# A minibinder against a Cytophagales response regulator

A tyrosine sits on a helix of this response regulator receiver protein from Cytophagales, offering a broad aromatic ring to any partner. Nearby lie short strands, several loops and another helix with a tyrosine of its own.

Target sequence: MATPSLNTPQSLATFVCLVDDTADYRSLVELIFKGYLPGCSLRSFENGQAFLNTLQQLSEKPNLVLLDQHMPGLSGYQTLVALKQQAQYRFIPIVMMSADASHSEISSFYGAGAATFLPKPMDFNTLTETLLTACQYASKLA

Starting binder, a 65-residue minibinder: SGLTFEQEKAILTAQMTEPQRDFFLFMNQGVEQTLEDRKGEFSPEEADEVRFAFLNWWKEWVASQ

Folding the sequences together gives this model.
């Protein structure tokens, strides 16, 4: 009988980063990844600065970043711009998670290089399906 | 270039592998849904700026892979 190895994540596993200042939302997304997205790994961050600092220490770049729009301190926009200024990160797909973005904010995020927007908040089932779909499509390209 | 968004999209999608097309369409759906949810808040020119920003992102991302 073969047992699965748990010693090292494979390079084909989709690595997703979530950057969101809301602890309950981070816990919800972590629950979804753990319970429903076994082919994907998640690392969550409470703010943009923590994400940017840690990203430079990671041996593996994320395949996808879910980025909250409204965060105190370093905002979602500022985090996006900082990522796009660094050659090794500028092509990572950045998906903005937005509950209520203005016209000018949407234009600014796309102009700065966001890949797309997803609604926030979502009900549990819609969020799970959206994350599954994003993770599955990103992993097929790896 | 002087192409419309739909013309550029058609050229790009014809060159994609199936996994690329699926990922592209998923991301493009987010753009179009955002513009539809905000119908009336974007001029046609502003909506196209958003669409072309998305196409530029896609082209750079593919080139980086």
């Amino acid at each position: 009988m073969a047992t699965p190895s748990l010693n090292t994540p494979q390079s084909l596993a989709t690595f997703v980063c979530l950057v969101d200042d809301t602890a309950d939302y981070r816990s919800l997304v972590e629950l979804i990844f753990k319970g429903y997205l076994p082919g994907c790994s998640l690392r969550s961050f409470e703010n943009g600065q923590a994400f940017l600092n840690t990203l430079q220490q990671l041996s593996e770049k994320p395949n996808l970043v879910l980025l909250d729009q409204h965060m105190p301190g370093l905002s979602g926009y500022q985090t996006l711009v900082a990522l796009k200024q660094q050659a090794q990160y500028r092509f990572i797909p950045i998906v903005m998670m937005s509950a209520d973005a203005s016209h000018s904010e949407i234009s600014s995020f796309y102009g700065a290089g966001a890949a797309t927007f997803l609604p926030k908040p979502m009900d549990f089932n819609t969020l799970t399906e959206t994350l599954l779909t994003a993770c599955q499509y990103a992993s097929k390209l790896a | 270039s002087g192409l419309t968004f739909e013309q550029e999209k058609a050229i790009l999608t014809a060159q994609m592998t199936e996994p690329q097309r699926d990922f592209f369409l998923f991301m493009n759906q987010g753009v179009e849904q955002t513009l539809e949810d905000r119908k009336g808040e974007f001029s046609p020119e502003e909506a196209d700026e958003v669409r072309f920003a998305f196409l530029n992102w896609w082209k750079e991302w593919v080139a980086s892979q």

All structures and binding effects here were computed, not measured, and they may be mistaken. Each trial changed the binder and was compared with the parent sequence, the best design up to that point.

## The central strand and the surrounding rim

The first trial combined Gly30→Leu and Val31→Leu in the binder's second helix. Neither old residue had contacts to describe, because the starting design could not be placed reliably on the target. Predicted affinity was far higher, and this became the parent sequence. Leu30 lay against the target's strand residues Thr116 and Leu118, while Leu31 met Tyr110 and formed a backbone hydrogen bond to Thr116. The larger hydrophobic side chains probably helped seat the helix, though this trial could not divide the credit.

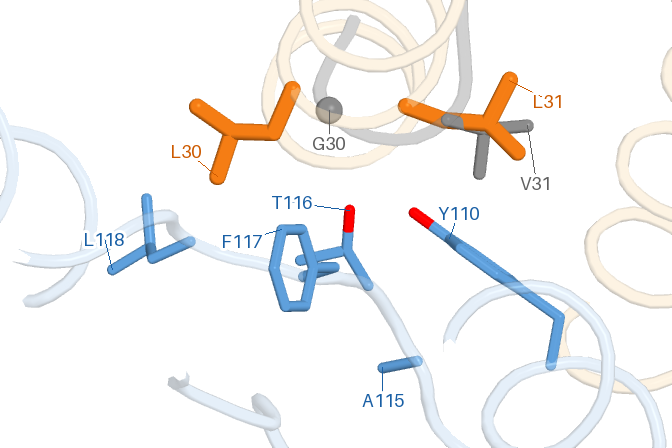
Gly30→Leu and Val31→Leu by the target's Tyr110, Thr116 and Leu118, with old side chains gray, new ones orange and target residues blue. In every panel, a dashed line is a polar contact in that particular model; only those that persist from model to model count as bonds in the text.

Ser64→Gly removed a small side chain at the end of the binder's third helix, where it rested on the target's Phe91. Computed binding held steady, and the parent sequence stayed. Glycine only grazed Phe91, so this peripheral contact seemed to contribute little.

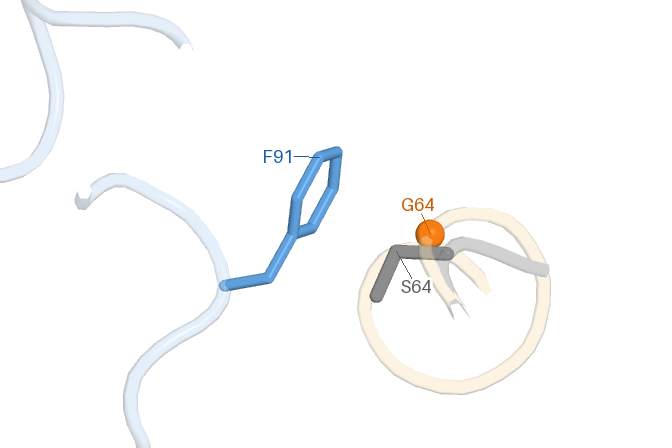
Ser64→Gly beside the target's Phe91.

Met27→Lys came paired with Ala53→Phe. Met27 had lain on the target's Val95 and Thr116, with a backbone hydrogen bond to the latter, and Ala53 had touched Tyr110. The pair was predicted to destabilize the complex severely and was discarded. Lys27 kept only its packing on Thr116, while Phe53 contacted Tyr110 and Gly111. A charge on a hydrophobic patch or crowding by the new ring could each have been responsible.

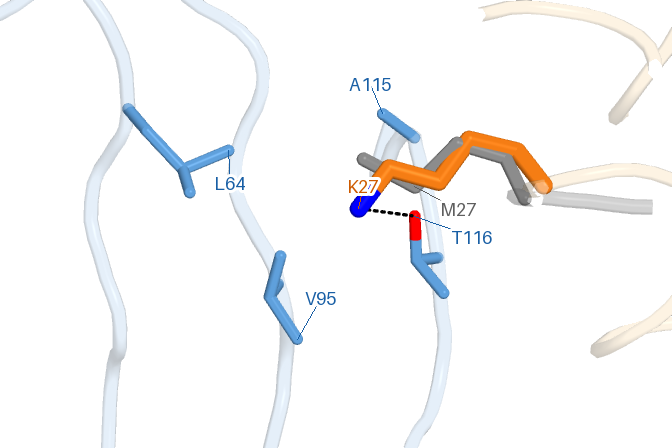
Met27→Lys near the target's Val95 and Thr116.

Asp22→Pro altered a residue early in the second helix that leaned on the target's Tyr137. Predicted affinity scarcely moved, and Asp22 remained. Proline touched the same tyrosine and may have been tolerated because the opening turn of a helix accommodates it comparatively well.

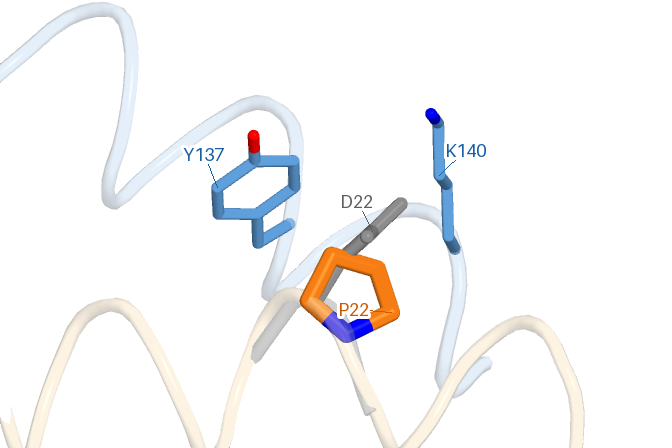
Asp22→Pro near the target's Tyr137 and Lys140.

Leu31→Val restored the starting residue, replacing the leucine that contacted the target's Tyr110 and hydrogen-bonded through its backbone to Thr116. Computed binding went down, so leucine stayed. Valine still reached Tyr110, but the backbone bonds to Thr116 from both binder positions 27 and 31 disappeared. Leu31 thus mattered in its own right, perhaps because its longer side chain held the helix in a better position along the strand.

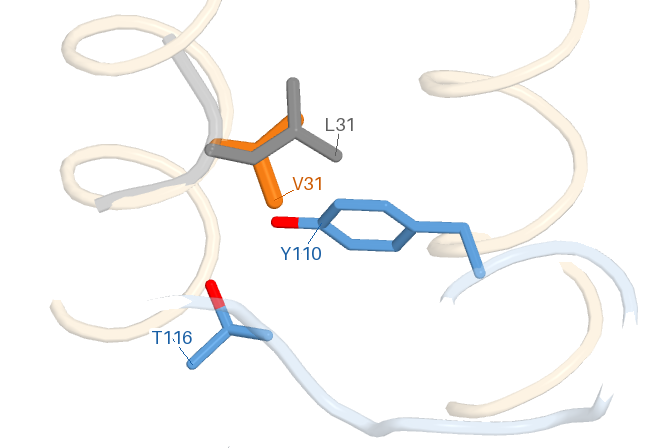
Leu31→Val beside the target's Tyr110 and Thr116.

## The Tyr137 helix and the Val95 patch

Asp22→Ala returned to the aspartate lying against the target's Tyr137. The predicted stability of the complex was about the same, and the change was not kept. Alanine maintained the contact, again suggesting that the negative charge was dispensable.

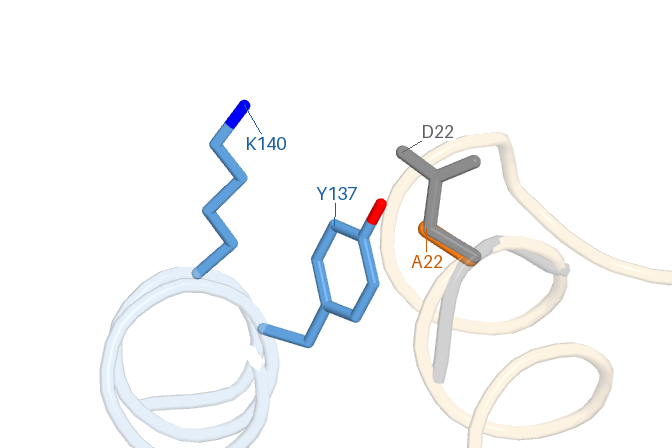
Asp22→Ala near the target's Tyr137 and Lys140.

The next trial joined Phe23→Val with Leu30→Met. Phe23 had nestled among the target's Pro93, Tyr137, Ala138 and Leu141, and Leu30 had covered Thr116 and Leu118. Predicted affinity was lower, and both changes were dropped. Val23 touched Tyr137, Lys140 and Leu141 but missed Pro93 and Ala138, while Met30 retained only Leu118. The binder's Pro19, Gln20 and Asp22 also lost their contacts. Valine may have been too short for the pocket, although the methionine could share the blame.

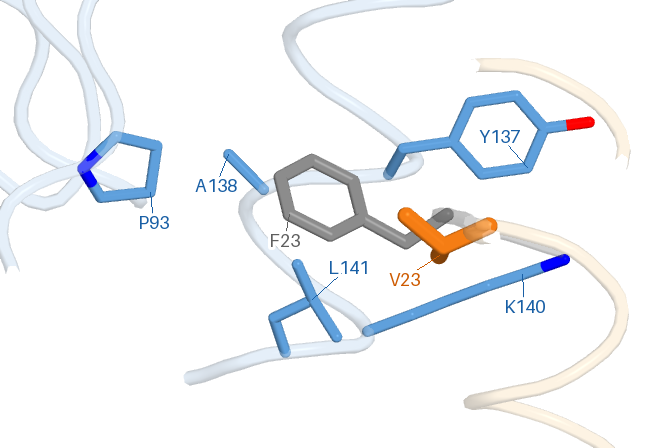
Phe23→Val among the target's Pro93, Tyr137, Ala138 and Leu141.

Met27→Glu, made alone, replaced the methionine lying across the target's Val95 and Thr116. This was predicted to destabilize the complex, and methionine was retained. Glutamate touched and hydrogen-bonded to Thr116 but gave up Val95, and the binder's Phe23 slipped off Ala138. The polar bond probably could not repay the cost of putting a carboxylate in place of hydrophobic packing.

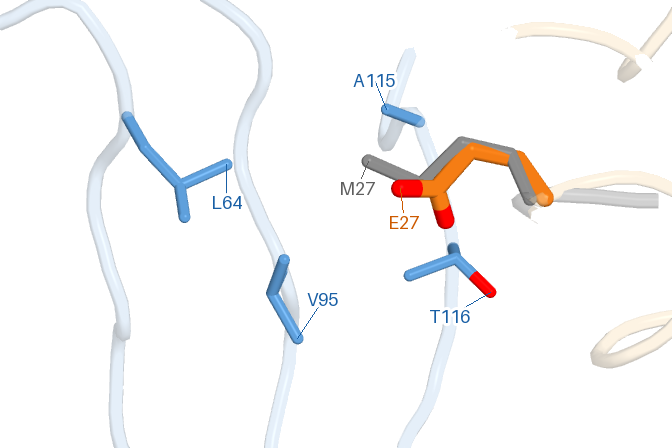
Met27→Glu near the target's Val95 and Thr116.

Phe23→Met and Val50→Met were tried together. The phenylalanine had occupied the target's pocket between Pro93 and the Tyr137 helix, and the valine had rested on Ser107 and Tyr110. Computed binding was essentially level, leaving the parent sequence in place. Met23 lost Pro93 but held Tyr137, Ala138 and Leu141, and Met50 kept the valine's partners. A long hydrophobic side chain could apparently stand in for the ring, unless Met50 was masking a loss.

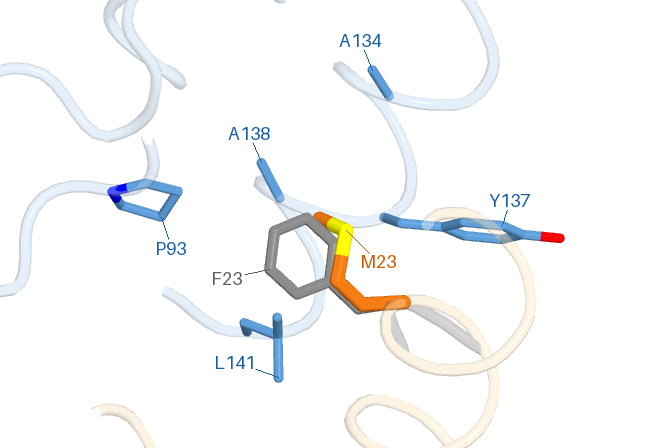
Phe23→Met among the target's Pro93, Tyr137, Ala138 and Leu141.

## The binder's loop and second helix

Met27→Arg was combined with Glu41→Asn. Met27 had covered the target's Val95 and Thr116, while Glu41, in a binder loop, had touched His103 and made a backbone hydrogen bond to it. Predicted affinity fell sharply, and the pair was rejected. No dependable arrangement of the complex emerged, so there were no new contacts to read. Trouble with a charge at position 27 would fit the glutamate result, but Asn41 could not be cleared.

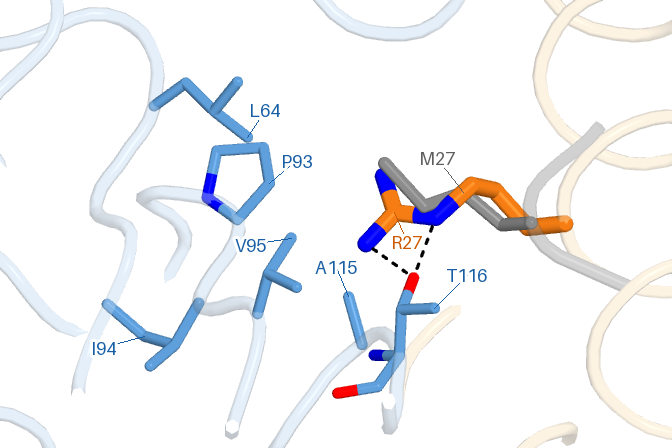
Met27→Arg with the target's Val95, Ala115 and Thr116.

Phe23→Val appeared again, now with Phe42→Leu. Phe23 had sat in the pocket beside the target's Tyr137, and Phe42 had pressed on His103 and Ile106. Computed binding went far down, and neither change was carried forward. The binder's position was again too uncertain to interpret. Shrinking aromatic side chains at opposite ends of the interface may have removed too much support, though their separate costs were unknown.

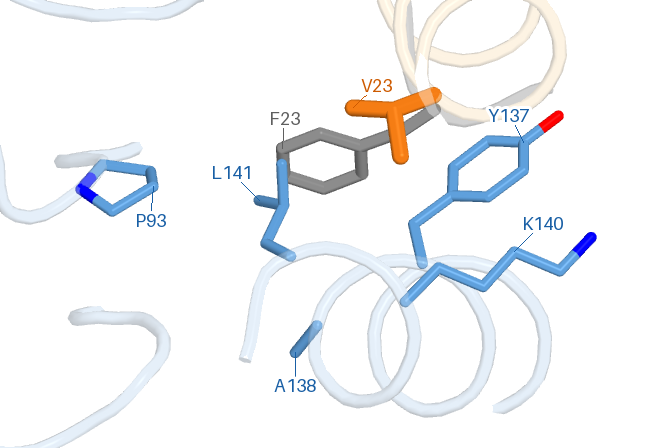
Phe23→Val with the target's Pro93, Tyr137 and Leu141.

## The Phe91 loop and the neighboring strands

Trp57→Phe changed a third-helix residue that contacted the target's Pro93 and Ala115. The change was predicted to stabilize the complex, and it entered the parent sequence. Phe57 kept both partners and added Phe91 and Gly113. The binder's Phe54 and Trp58 now reached Ala115, with Trp58 hydrogen-bonding to its backbone, although Trp61 lost its hold on Phe91. The smaller ring probably let the helix settle more snugly against these target loops.

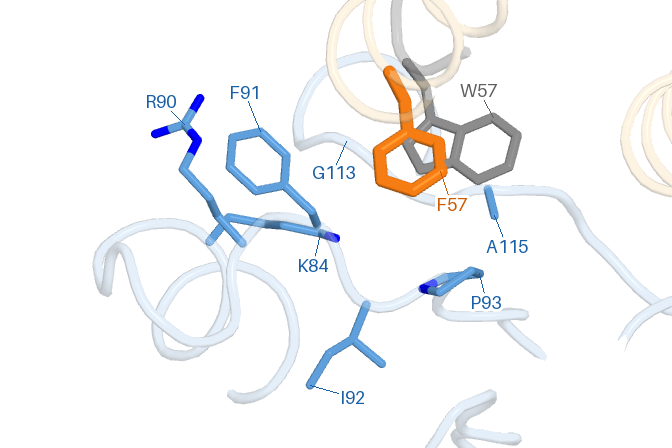
Trp57→Phe among the target's Phe91, Pro93, Gly113 and Ala115.

Met27→Phe put a ring where methionine had met the target's Val95 and Thr116. Predicted affinity was similar, and Met27 stayed. Phe27 left Val95 but contacted Leu64, Ala115 and Thr116, preserving its backbone hydrogen bond while the binder's Leu31 lost its own. Unlike glutamate, phenylalanine offered alternative hydrophobic packing, which may have balanced the losses.

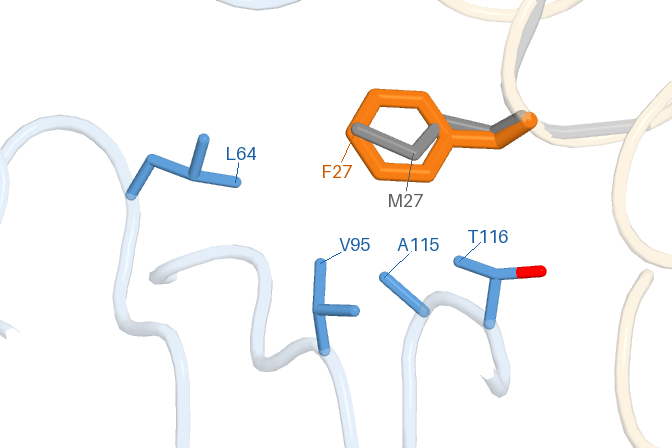
Met27→Phe among the target's Leu64, Val95, Ala115 and Thr116.

## The edges at His103, Tyr137 and Leu141

Glu41→Tyr replaced the loop residue that touched the target's His103 and bonded to it through the backbone. Computed binding showed no real change, so glutamate remained. Tyrosine preserved both interactions, as might be expected where the main chain supplies the hydrogen bond.

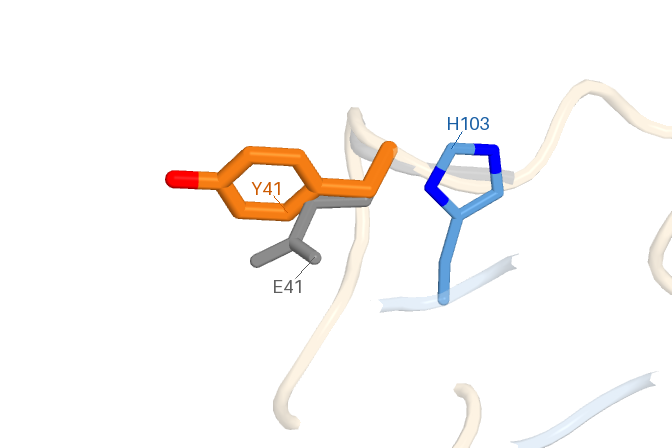
Glu41→Tyr beside the target's His103.

Asp22→Tyr brought an aromatic ring to the position resting on the target's Tyr137. It left predicted affinity about where it was and was not adopted. Tyr22 kept that contact, and the binder's Pro19 gained one with Leu141. Position 22 was probably too exposed for its chemistry to matter much.

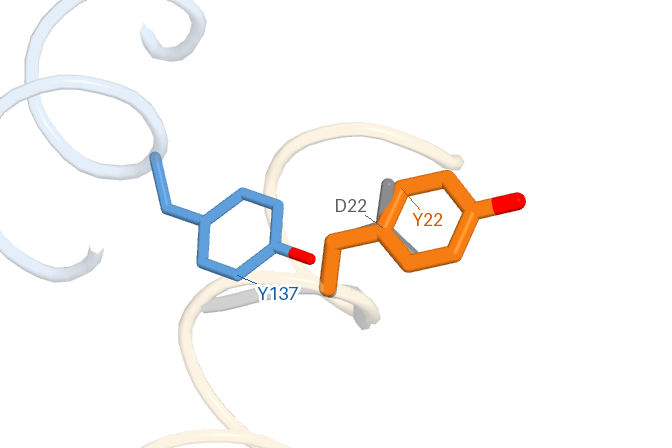
Asp22→Tyr beside the target's Tyr137.

Gln20→Lys added a positive charge where glutamine had touched the target's Leu141. The complex was predicted to be about as stable as before, and Gln20 stayed. Lysine also touched Leu141, presumably through its carbon chain, with the charge left in solvent.

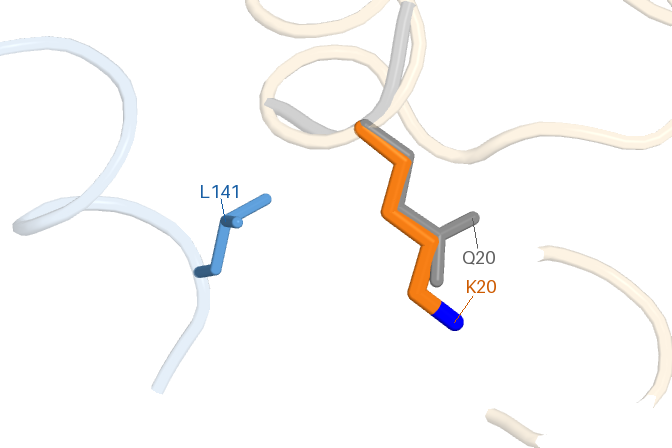
Gln20→Lys beside the target's Leu141.

## The pocket between Phe91 and Ala115

Phe57→Tyr added a hydroxyl to the ring sitting among the target's Phe91, Pro93, Gly113 and Ala115. Computed binding was comparable, and phenylalanine was kept. Tyr57 hydrogen-bonded to the backbone of Phe91 but lost Pro93, a trade that seemed to come out even.

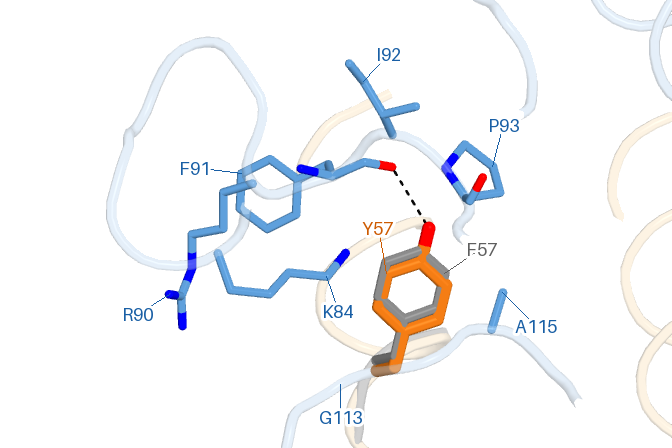
Phe57→Tyr among the target's Phe91, Pro93, Gly113 and Ala115.

## The whole interface

The best design carried Gly30→Leu, Val31→Leu and Trp57→Phe. Its predicted affinity was far higher than that of the start, and its interface was modelled with confidence.

Final binder: SGLTFEQEKAILTAQMTEPQRDFFLFMNQLLEQTLEDRKGEFSPEEADEVRFAFLNFWKEWVASQ

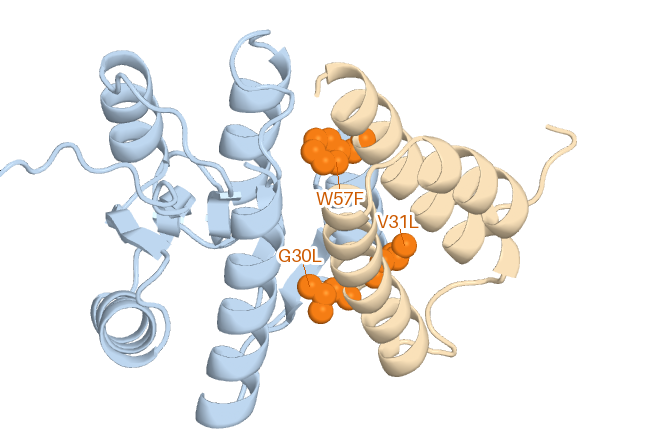
The final complex, with the target pale blue, the binder pale orange and side chains that differ from the start shown as orange spheres.

The predictions favored a hydrophobic face along the target's Val95, Tyr110, Thr116 and Leu118. On the binder, that meant methionine or phenylalanine at 27 and leucines at 30 and 31, with the clearest evidence for Leu31. At 57, among the target's loops, a single aromatic ring was preferred to tryptophan. A large hydrophobic residue at 23 and phenylalanine at 42 looked worth keeping, although both were tested only in paired changes.

Binder positions 20, 22, 41 and 64 tolerated their individual substitutions without a predicted gain. The choices the predictions argued against were a charge at 27, valine at 31 and, less certainly, valine at 23.